Side-chain swaps in a nanobody designed against a helix-turn-helix protein

The target was a helix-turn-helix domain-containing protein from the Patescibacteria group.

Target sequence: MPDKKNLNLDNLPDLLTVREVAEILRVSPLTIKRWGKRGKLPAIRINSRGDRRYKKEAVLWMLGIQPKDQI

Starting nanobody, numbered sequentially along the chain: QVQLVEYGGGSVQAGGYLRLSCVASGSTSGIVWSGWYRQAPGKERELVASINSRGIINYADSVKGRFTISRDNAKNTVYLQMNSLKPEDTAVYYCAAIQYRGTISWYWGQGTQVTVSS

Structure prediction before any mutation:
């Protein structure tokens, strides 16, 4: 996720890494992990190591973007 | 195409208060999210408060209960009321907004200095 001004929602995967979410929301990865711990942005653990993924739709909800706005 | 201008920064003593304003101008339709970030010397930029088009508000834990974000849509203005200021609140505060018109566009203000002295 580069520092581009414009992001096309169709280019975003359905599950995002901590780094991708941090870039979208312009906060540190640590902030994203704190939000997960506090239930503000729940993480999905995808393996026994506890690697985190985040649903794109939850991130867009935080931004105020509704699913019907994707087109 | 959107310009953000911050007002209200300055110096105050600990325990004091300040109110920051962020006025948006230009083609402002489609702004779905507004936020205040801050960056102190030697520290990473952090999101302090945000408000989205659905009225959902978030605060950093360090300011919760002391800072209040609000919005006046008629004036295209977002406010940050900062009460019970502490020296650790000293930073440059940036207004930011996200406009969605099929793509996401970020806009930033130039920043305003807030200095809290004990």
């Amino acid at each position: 996720m580069p520092d581009k001004k414009n992001l096309n929602l169709d280019n975003l995967p359905d599950l995002l890494t901590v780094r991708e979410v941090a870039e979208i929301l312009r906060v540190s990865p640590l902030t994203i992990k704190r939000w997960g711990k506090r239930g503000k942005l729940p993480a999905i653990r995808i393996n026994s190591r506890g690697d985190r993924r985040y649903k794109k739709e939850a991130v867009l909800w935080m931004l105020g973007i509704q699913p019907k706005d994707q087109i | 195409q959107v310009q953000l201008v911050e007002y209200g920064g300055g110096s105050v003593q600990a325990g004091g208060y300040l109110r920051l304003s962020c006025v948006a101008s230009g083609s402002t339709s489609g702004i779905v999210w507004s936020g205040w970030y801050r960056q102190a010397p030697g520290k990473e930029r952090e999101l302090v408060a945000s408000i989205n088009s659905r009225g959902i508000i978030n605060y950093a834990d360090s300011v919760k209960g002391r800072f209040t974000i609000s919005r006046d849509n008629a004036k295209n203005t977002v406010y940050l009321q900062m009460n019970s200021l502490k020296p650790e609140d000293t930073a440059v505060y940036y207004c930011a907004a996200i406009q969605y018109r099929g793509t996401i566009s970020w806009y930033w203000g130039q920043g305003t200095q807030v200095t809290v002295s004990s």

All structures and binding effects described here were predicted by computation rather than measured in the laboratory.

The first design carried Val32→Thr in CDR1 and Arg54→Tyr in CDR2, and it outperformed the starting nanobody in silico. Val32 had only grazed the target, whereas the similarly sized threonine hydrogen-bonded to the backbone of target Leu63 and packed against Gly64 and Ile65. Tyr54 kept the arginine's contact with target Trp61 and added Gly64. Either swap could have contributed, and the pair became the baseline.

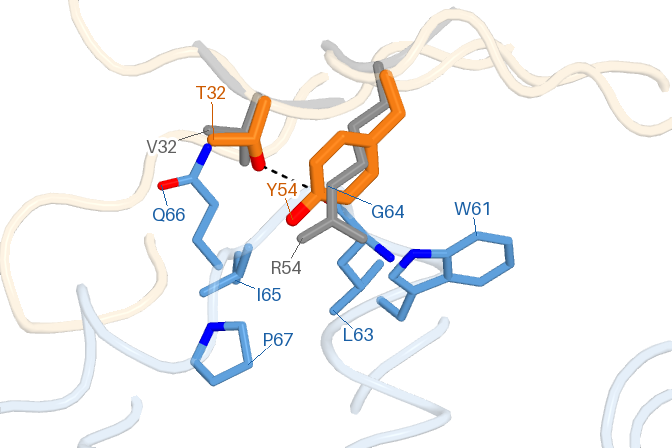
Val32→Thr and Arg54→Tyr near target Trp61, Leu63, Gly64 and Ile65, with old side chains in gray, new ones in orange and target residues in blue. Dashes in these pictures mark polar contacts in a single prediction; the discussion ignores those that don't recur across predictions.

Asn52→Thr in CDR2, with Ile104→His in CDR3, was disfavored by the calculation. Asn52 had hydrogen-bonded to the backbone of target Trp61 and Met62, and the shorter threonine made neither bond. His104 bonded to target Asp10 but lost the isoleucine's backbone pairing with Leu7. The binder's Thr32 also lost its contacts. New bonds from binder Trp33 to Met62 and Glu44 to Ser28 apparently did not compensate.

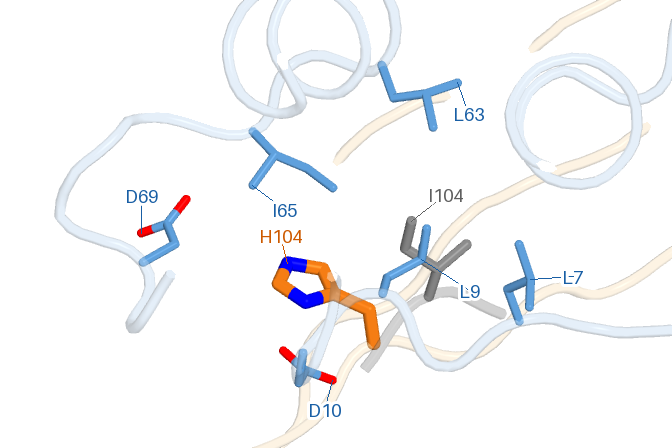
Ile104→His beside target Leu7, Leu9, Asp10 and Ile65.

Ser53→Arg in CDR2 and Gly102→Leu in CDR3 left predicted affinity about unchanged, so the baseline stood. Arginine kept the serine's hydrogen bond to the backbone of target Gly64 and added some packing there. Gly102 had brushed target Asn8, while leucine found no lasting partner, suggesting that its added bulk went unused.

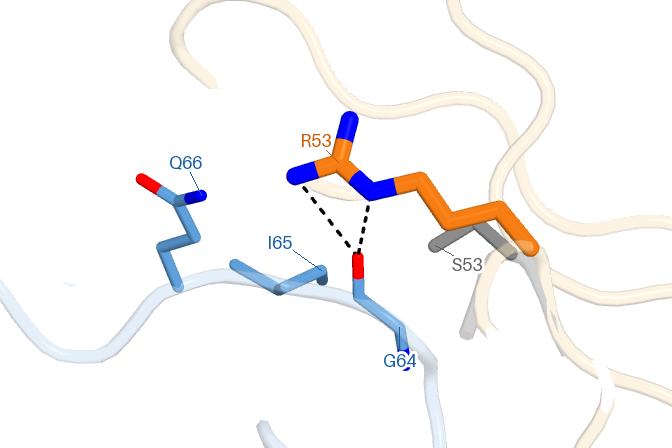
Ser53→Arg beside target Gly64, Ile65 and Gln66.

Thr32→Leu, together with Trp106→Asp in CDR3, was expected to reduce affinity sharply. No reliable binding arrangement emerged. Leucine removed the hydroxyl that had bonded to target Leu63. Trp106 had bonded to the backbone of target Ile24 and lain against Leu25 and Arg26, a surface that a small, charged aspartate would cover poorly. Either change might have been responsible.

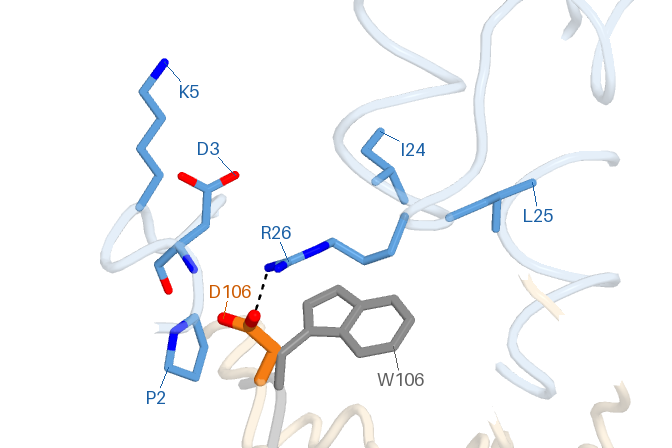
Trp106→Asp near target Lys5, Ile24, Leu25 and Arg26.

Two CDR3 swaps, Ile98→Asp and Ile104→Trp, underperformed badly in silico, and the nanobody could not be placed with confidence. Ile98 had rested on target Leu63, and Ile104 on Leu9 and Ile65. A charge against this nonpolar patch, a ring too large for it, or both could explain the result.

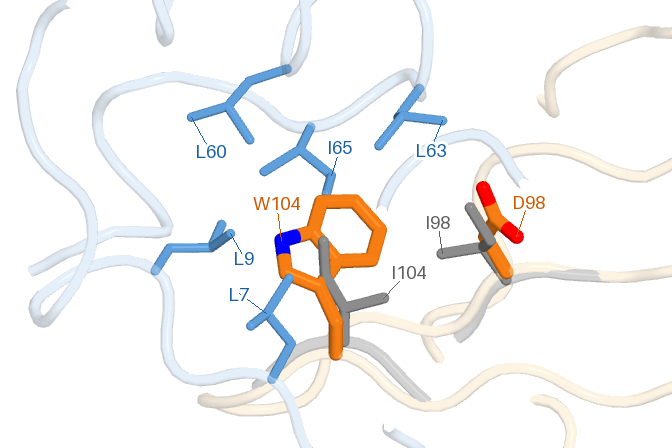
Ile98→Asp and Ile104→Trp laid onto the baseline's pose, near target Leu7, Leu9, Leu63 and Ile65.

The calculation was indifferent to Ser53→Thr combined with Ser105→Ala in CDR3, and neither was retained. Thr53 packed on target Gly64 without the serine's hydrogen bond, and Ala105, lacking a hydroxyl, gave up the bond to target Asn6. Both bonds therefore appeared dispensable.

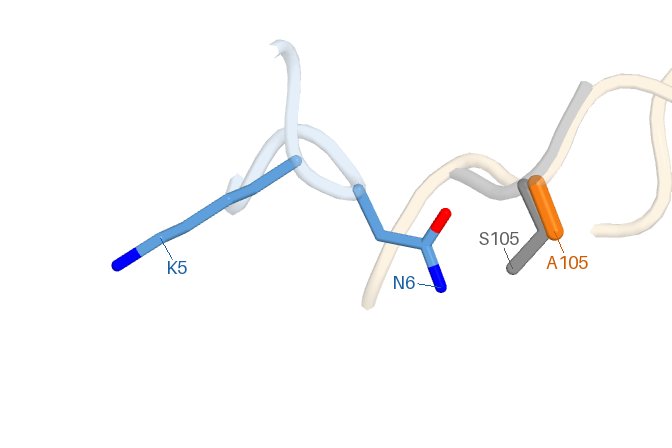
Ser105→Ala beside target Lys5 and Asn6.

Asn52→Phe with Gly102→Ser was strongly disfavored by the calculation, which found no dependable pose. A phenyl ring could not reproduce the asparagine's bonds to target Trp61 and Met62 and may have crowded the end of their helix. Because position 102 had hardly touched the target and had accepted leucine, Phe52 was the likelier cause.

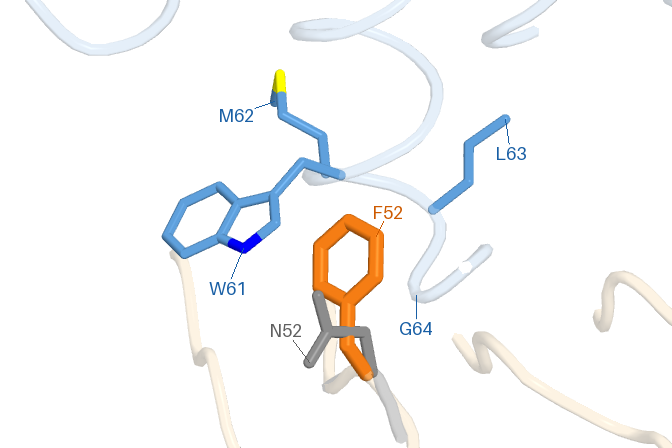
Asn52→Phe laid onto the baseline's pose, beside target Trp61, Met62, Leu63 and Gly64.

A design with Asn52→Trp and Tyr54→Thr also fell far below the baseline in silico and gave no trustworthy complex. Tryptophan put still more bulk where the small amide had met the target backbone, while threonine removed the ring that had lain on target Trp61 and Gly64. The result fitted a need for asparagine at 52, although Thr54 may have contributed.

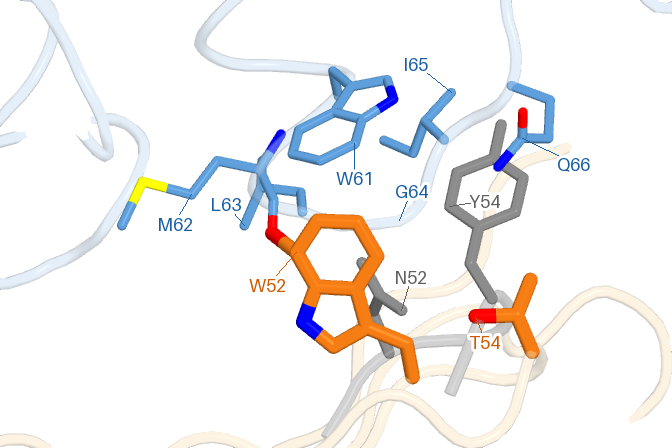
Asn52→Trp and Tyr54→Thr near target Trp61, Met62, Gly64 and Gln66.

Tyr54→Ile and Asn58→Leu, both in CDR2, performed on a par with the baseline in silico and were not kept. Ile54 still packed on target Trp61 and Gly64 and also reached Gln66, so an aromatic ring seemed unnecessary there. Leu58 packed on target Trp35 and Lys40, where the asparagine had only skimmed Lys40, but the extra contact brought no evident benefit.

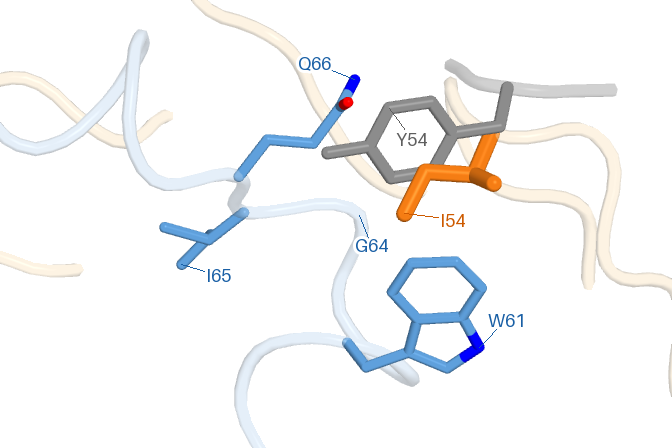
Tyr54→Ile beside target Trp61, Gly64 and Gln66.

The CDR1 swaps Thr32→Val and Trp33→Phe were expected to leave affinity much the same, and the baseline was retained. Valine lost the hydrogen bond to target Leu63 but still packed on Gly64 and Ile65. Phe33 covered Leu63 as the tryptophan had, and binder Asn52 gained contact with it too. A compact shape at 32 may thus have mattered more than the hydroxyl.

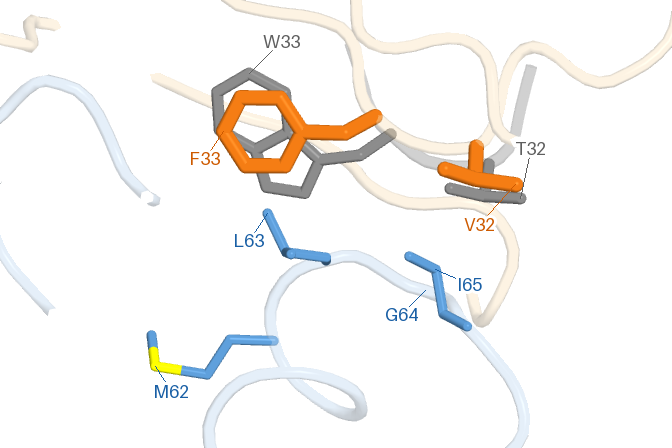
Thr32→Val and Trp33→Phe near target Met62, Leu63, Gly64 and Ile65.

Tyr54→Arg, paired with Thr103→Ile in CDR3, was neither favored nor disfavored by the calculation and was not adopted. The restored arginine stayed on target Trp61 and exchanged Gly64 for Gln66, again suggesting a tolerant position. Ile103 packed along target Asn6, Leu7 and Asn8, just as threonine had.

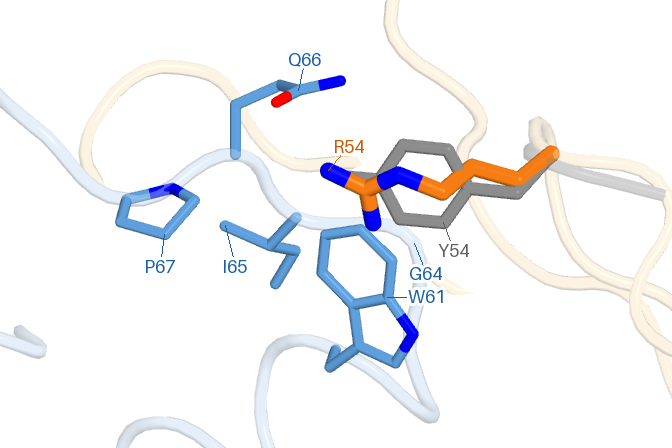
Tyr54→Arg beside target Trp61, Gly64 and Gln66.

Asn52→Tyr with Ile98→Met was expected to reduce affinity greatly, and no convincing pose was obtained. As with the other aromatic replacements at 52, the ring probably could not fit where the amide had bonded to target Trp61 and Met62. The effect of the flexible methionine, replacing an isoleucine on target Leu63, could not be judged separately.

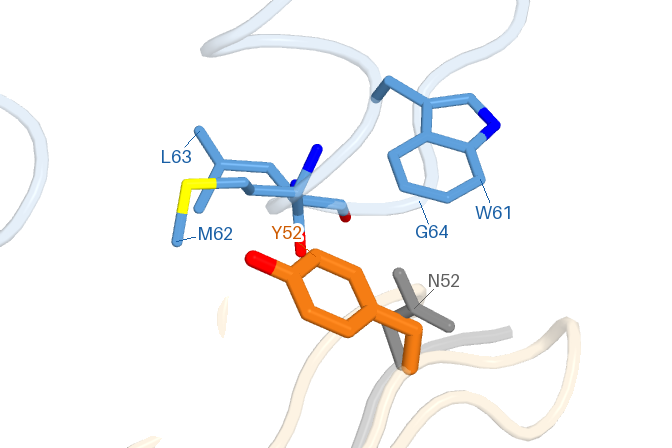
Asn52→Tyr laid onto the baseline's pose, beside target Trp61, Met62, Leu63 and Gly64.

Trp33→Tyr, with Ile56→Asn in CDR2, was favored by the calculation and became the baseline. Tyr33 preserved aromatic packing on target Leu63, while Asn56 gave up the isoleucine's contact with Trp61 and only grazed Met62. Elsewhere, binder Asn58 gained packing on target Trp35, but framework Arg45 came close to the like-charged target Arg26. These contacts did not clearly explain the gain.

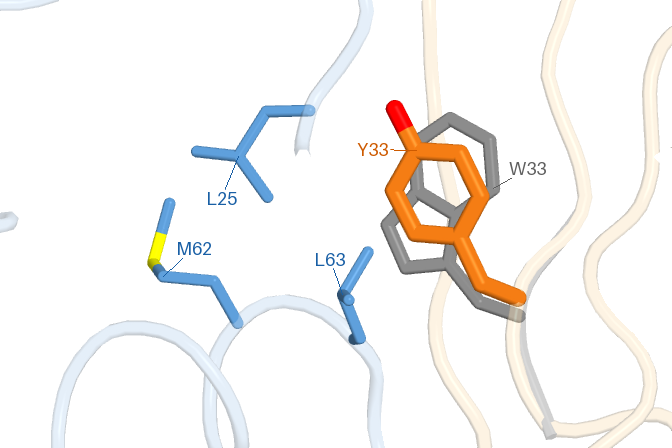
Trp33→Tyr near target Leu25, Met62 and Leu63.

Thr32→His and Asn52→Asp underperformed the new baseline by a wide margin in silico. His32 bonded to the backbone of target Gly64 instead of Leu63 and reached Asp69. Asp52 lost the bonds to target Trp61 and Met62, and binder Ser53 lost its bond to Gly64. Aspartate matches asparagine in size but cannot donate hydrogen bonds to backbone carbonyls, which suggested that position 52 needed a donor as well as a close fit.

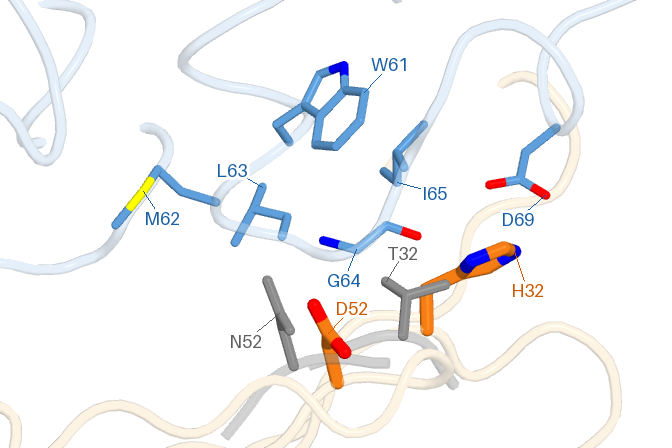
Thr32→His and Asn52→Asp near target Trp61, Met62, Leu63, Gly64 and Asp69.

Ile98→Val and Ile104→Met were expected to enhance affinity, and both were carried forward. The smaller Val98 only lightly touched target Leu63, where isoleucine had packed. Met104 kept the backbone pairing with target Leu7 and the contacts with Leu7, Leu9 and Ile65, and extended to Leu63. Binder Trp106 also reached Leu63, and Arg45 no longer sat close to target Arg26. Shortening one side chain may have made room for its flexible neighbor, although neither swap was tested alone.

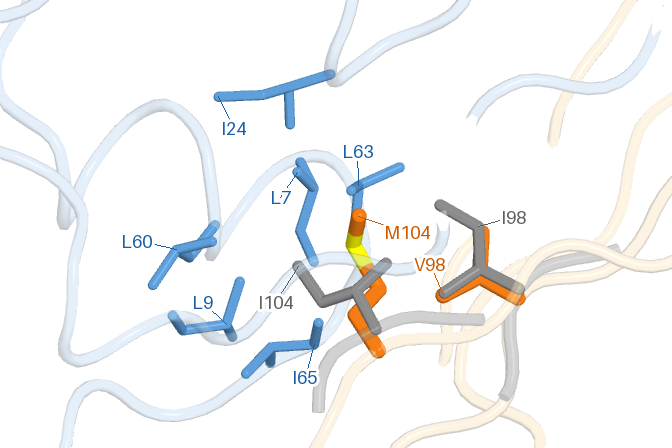
Ile98→Val and Ile104→Met among target Leu7, Leu9, Leu63 and Ile65.

The calculation heavily disfavored Thr32→Glu with Tyr33→Arg, and no credible complex was predicted. Thr32 had bonded to the backbone of target Leu63, and Tyr33 had packed on the same residue. Two long, charged side chains were probably ill suited to covering this leucine.

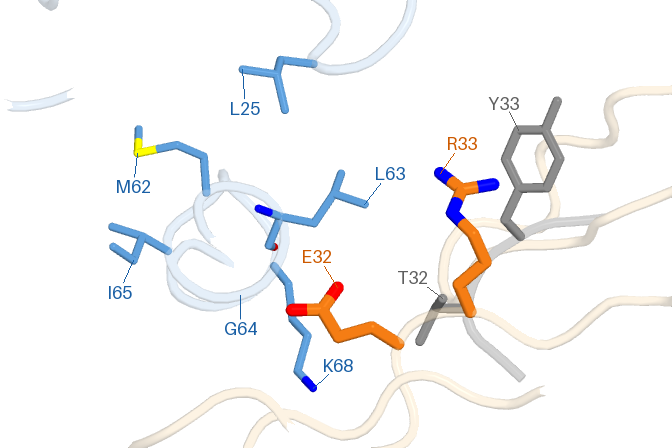
Thr32→Glu and Tyr33→Arg near target Leu25, Leu63, Gly64 and Ile65.

Ser53→Asn with Thr103→Ile outperformed the baseline in silico, and both swaps were kept. Asn53 maintained the hydrogen bond to the backbone of target Gly64 and added packing on it. Thr103 had only brushed target Leu7 in this baseline, whereas the larger, nonpolar isoleucine lay along Asn6, Leu7 and Asn8. Ile103 had brought no gain earlier alongside Arg54, so the improvement may have depended on Asn53 or on the intervening swaps.

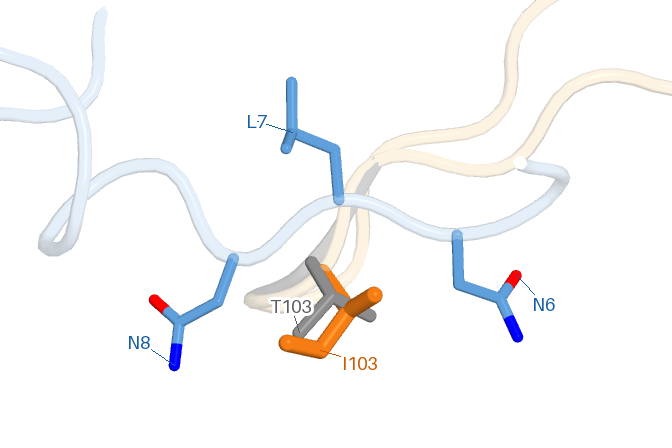
Thr103→Ile beside target Asn6, Leu7 and Asn8.

This design was the best overall and far outperformed the starting nanobody in silico, with a confidently predicted interface. It carried Val32→Thr, Trp33→Tyr, Ser53→Asn, Arg54→Tyr, Ile56→Asn, Ile98→Val, Thr103→Ile and Ile104→Met.

Final sequence: QVQLVEYGGGSVQAGGYLRLSCVASGSTSGITYSGWYRQAPGKERELVASINNYGNINYADSVKGRFTISRDNAKNTVYLQMNSLKPEDTAVYYCAAVQYRGIMSWYWGQGTQVTVSS

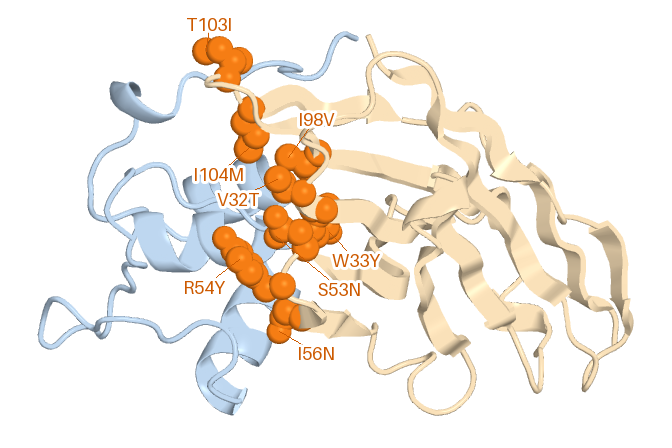
The final complex, with the target in pale blue, the nanobody in pale orange and side chains that differ from the start as orange spheres.

Overall, the predictions favored a binder that hydrogen-bonded to the target backbone from Trp61 to Gly64 and covered the nonpolar patch of Leu7, Leu9, Leu63 and Ile65. On the binder, they favored asparagine at 52, compact threonine or valine at 32, and an aromatic ring at 33. The best CDR3 combined valine at 98, isoleucine at 103 and methionine at 104, kept its backbone paired with target Lys5 and Leu7, and retained Trp106 against Leu25 and Arg26. Binder positions 53, 54, 102 and 105 were more permissive. Tyr100 in CDR3 and framework Tyr37, Leu47, Asp61 and Trp108 also formed part of the interface but were never varied.

Although every swap was tested in a pair, the predictions argued against replacing the binder's Asn52, enlarging residue 32, placing histidine or tryptophan at 104, and introducing charge at 32, 33, 98 or 106.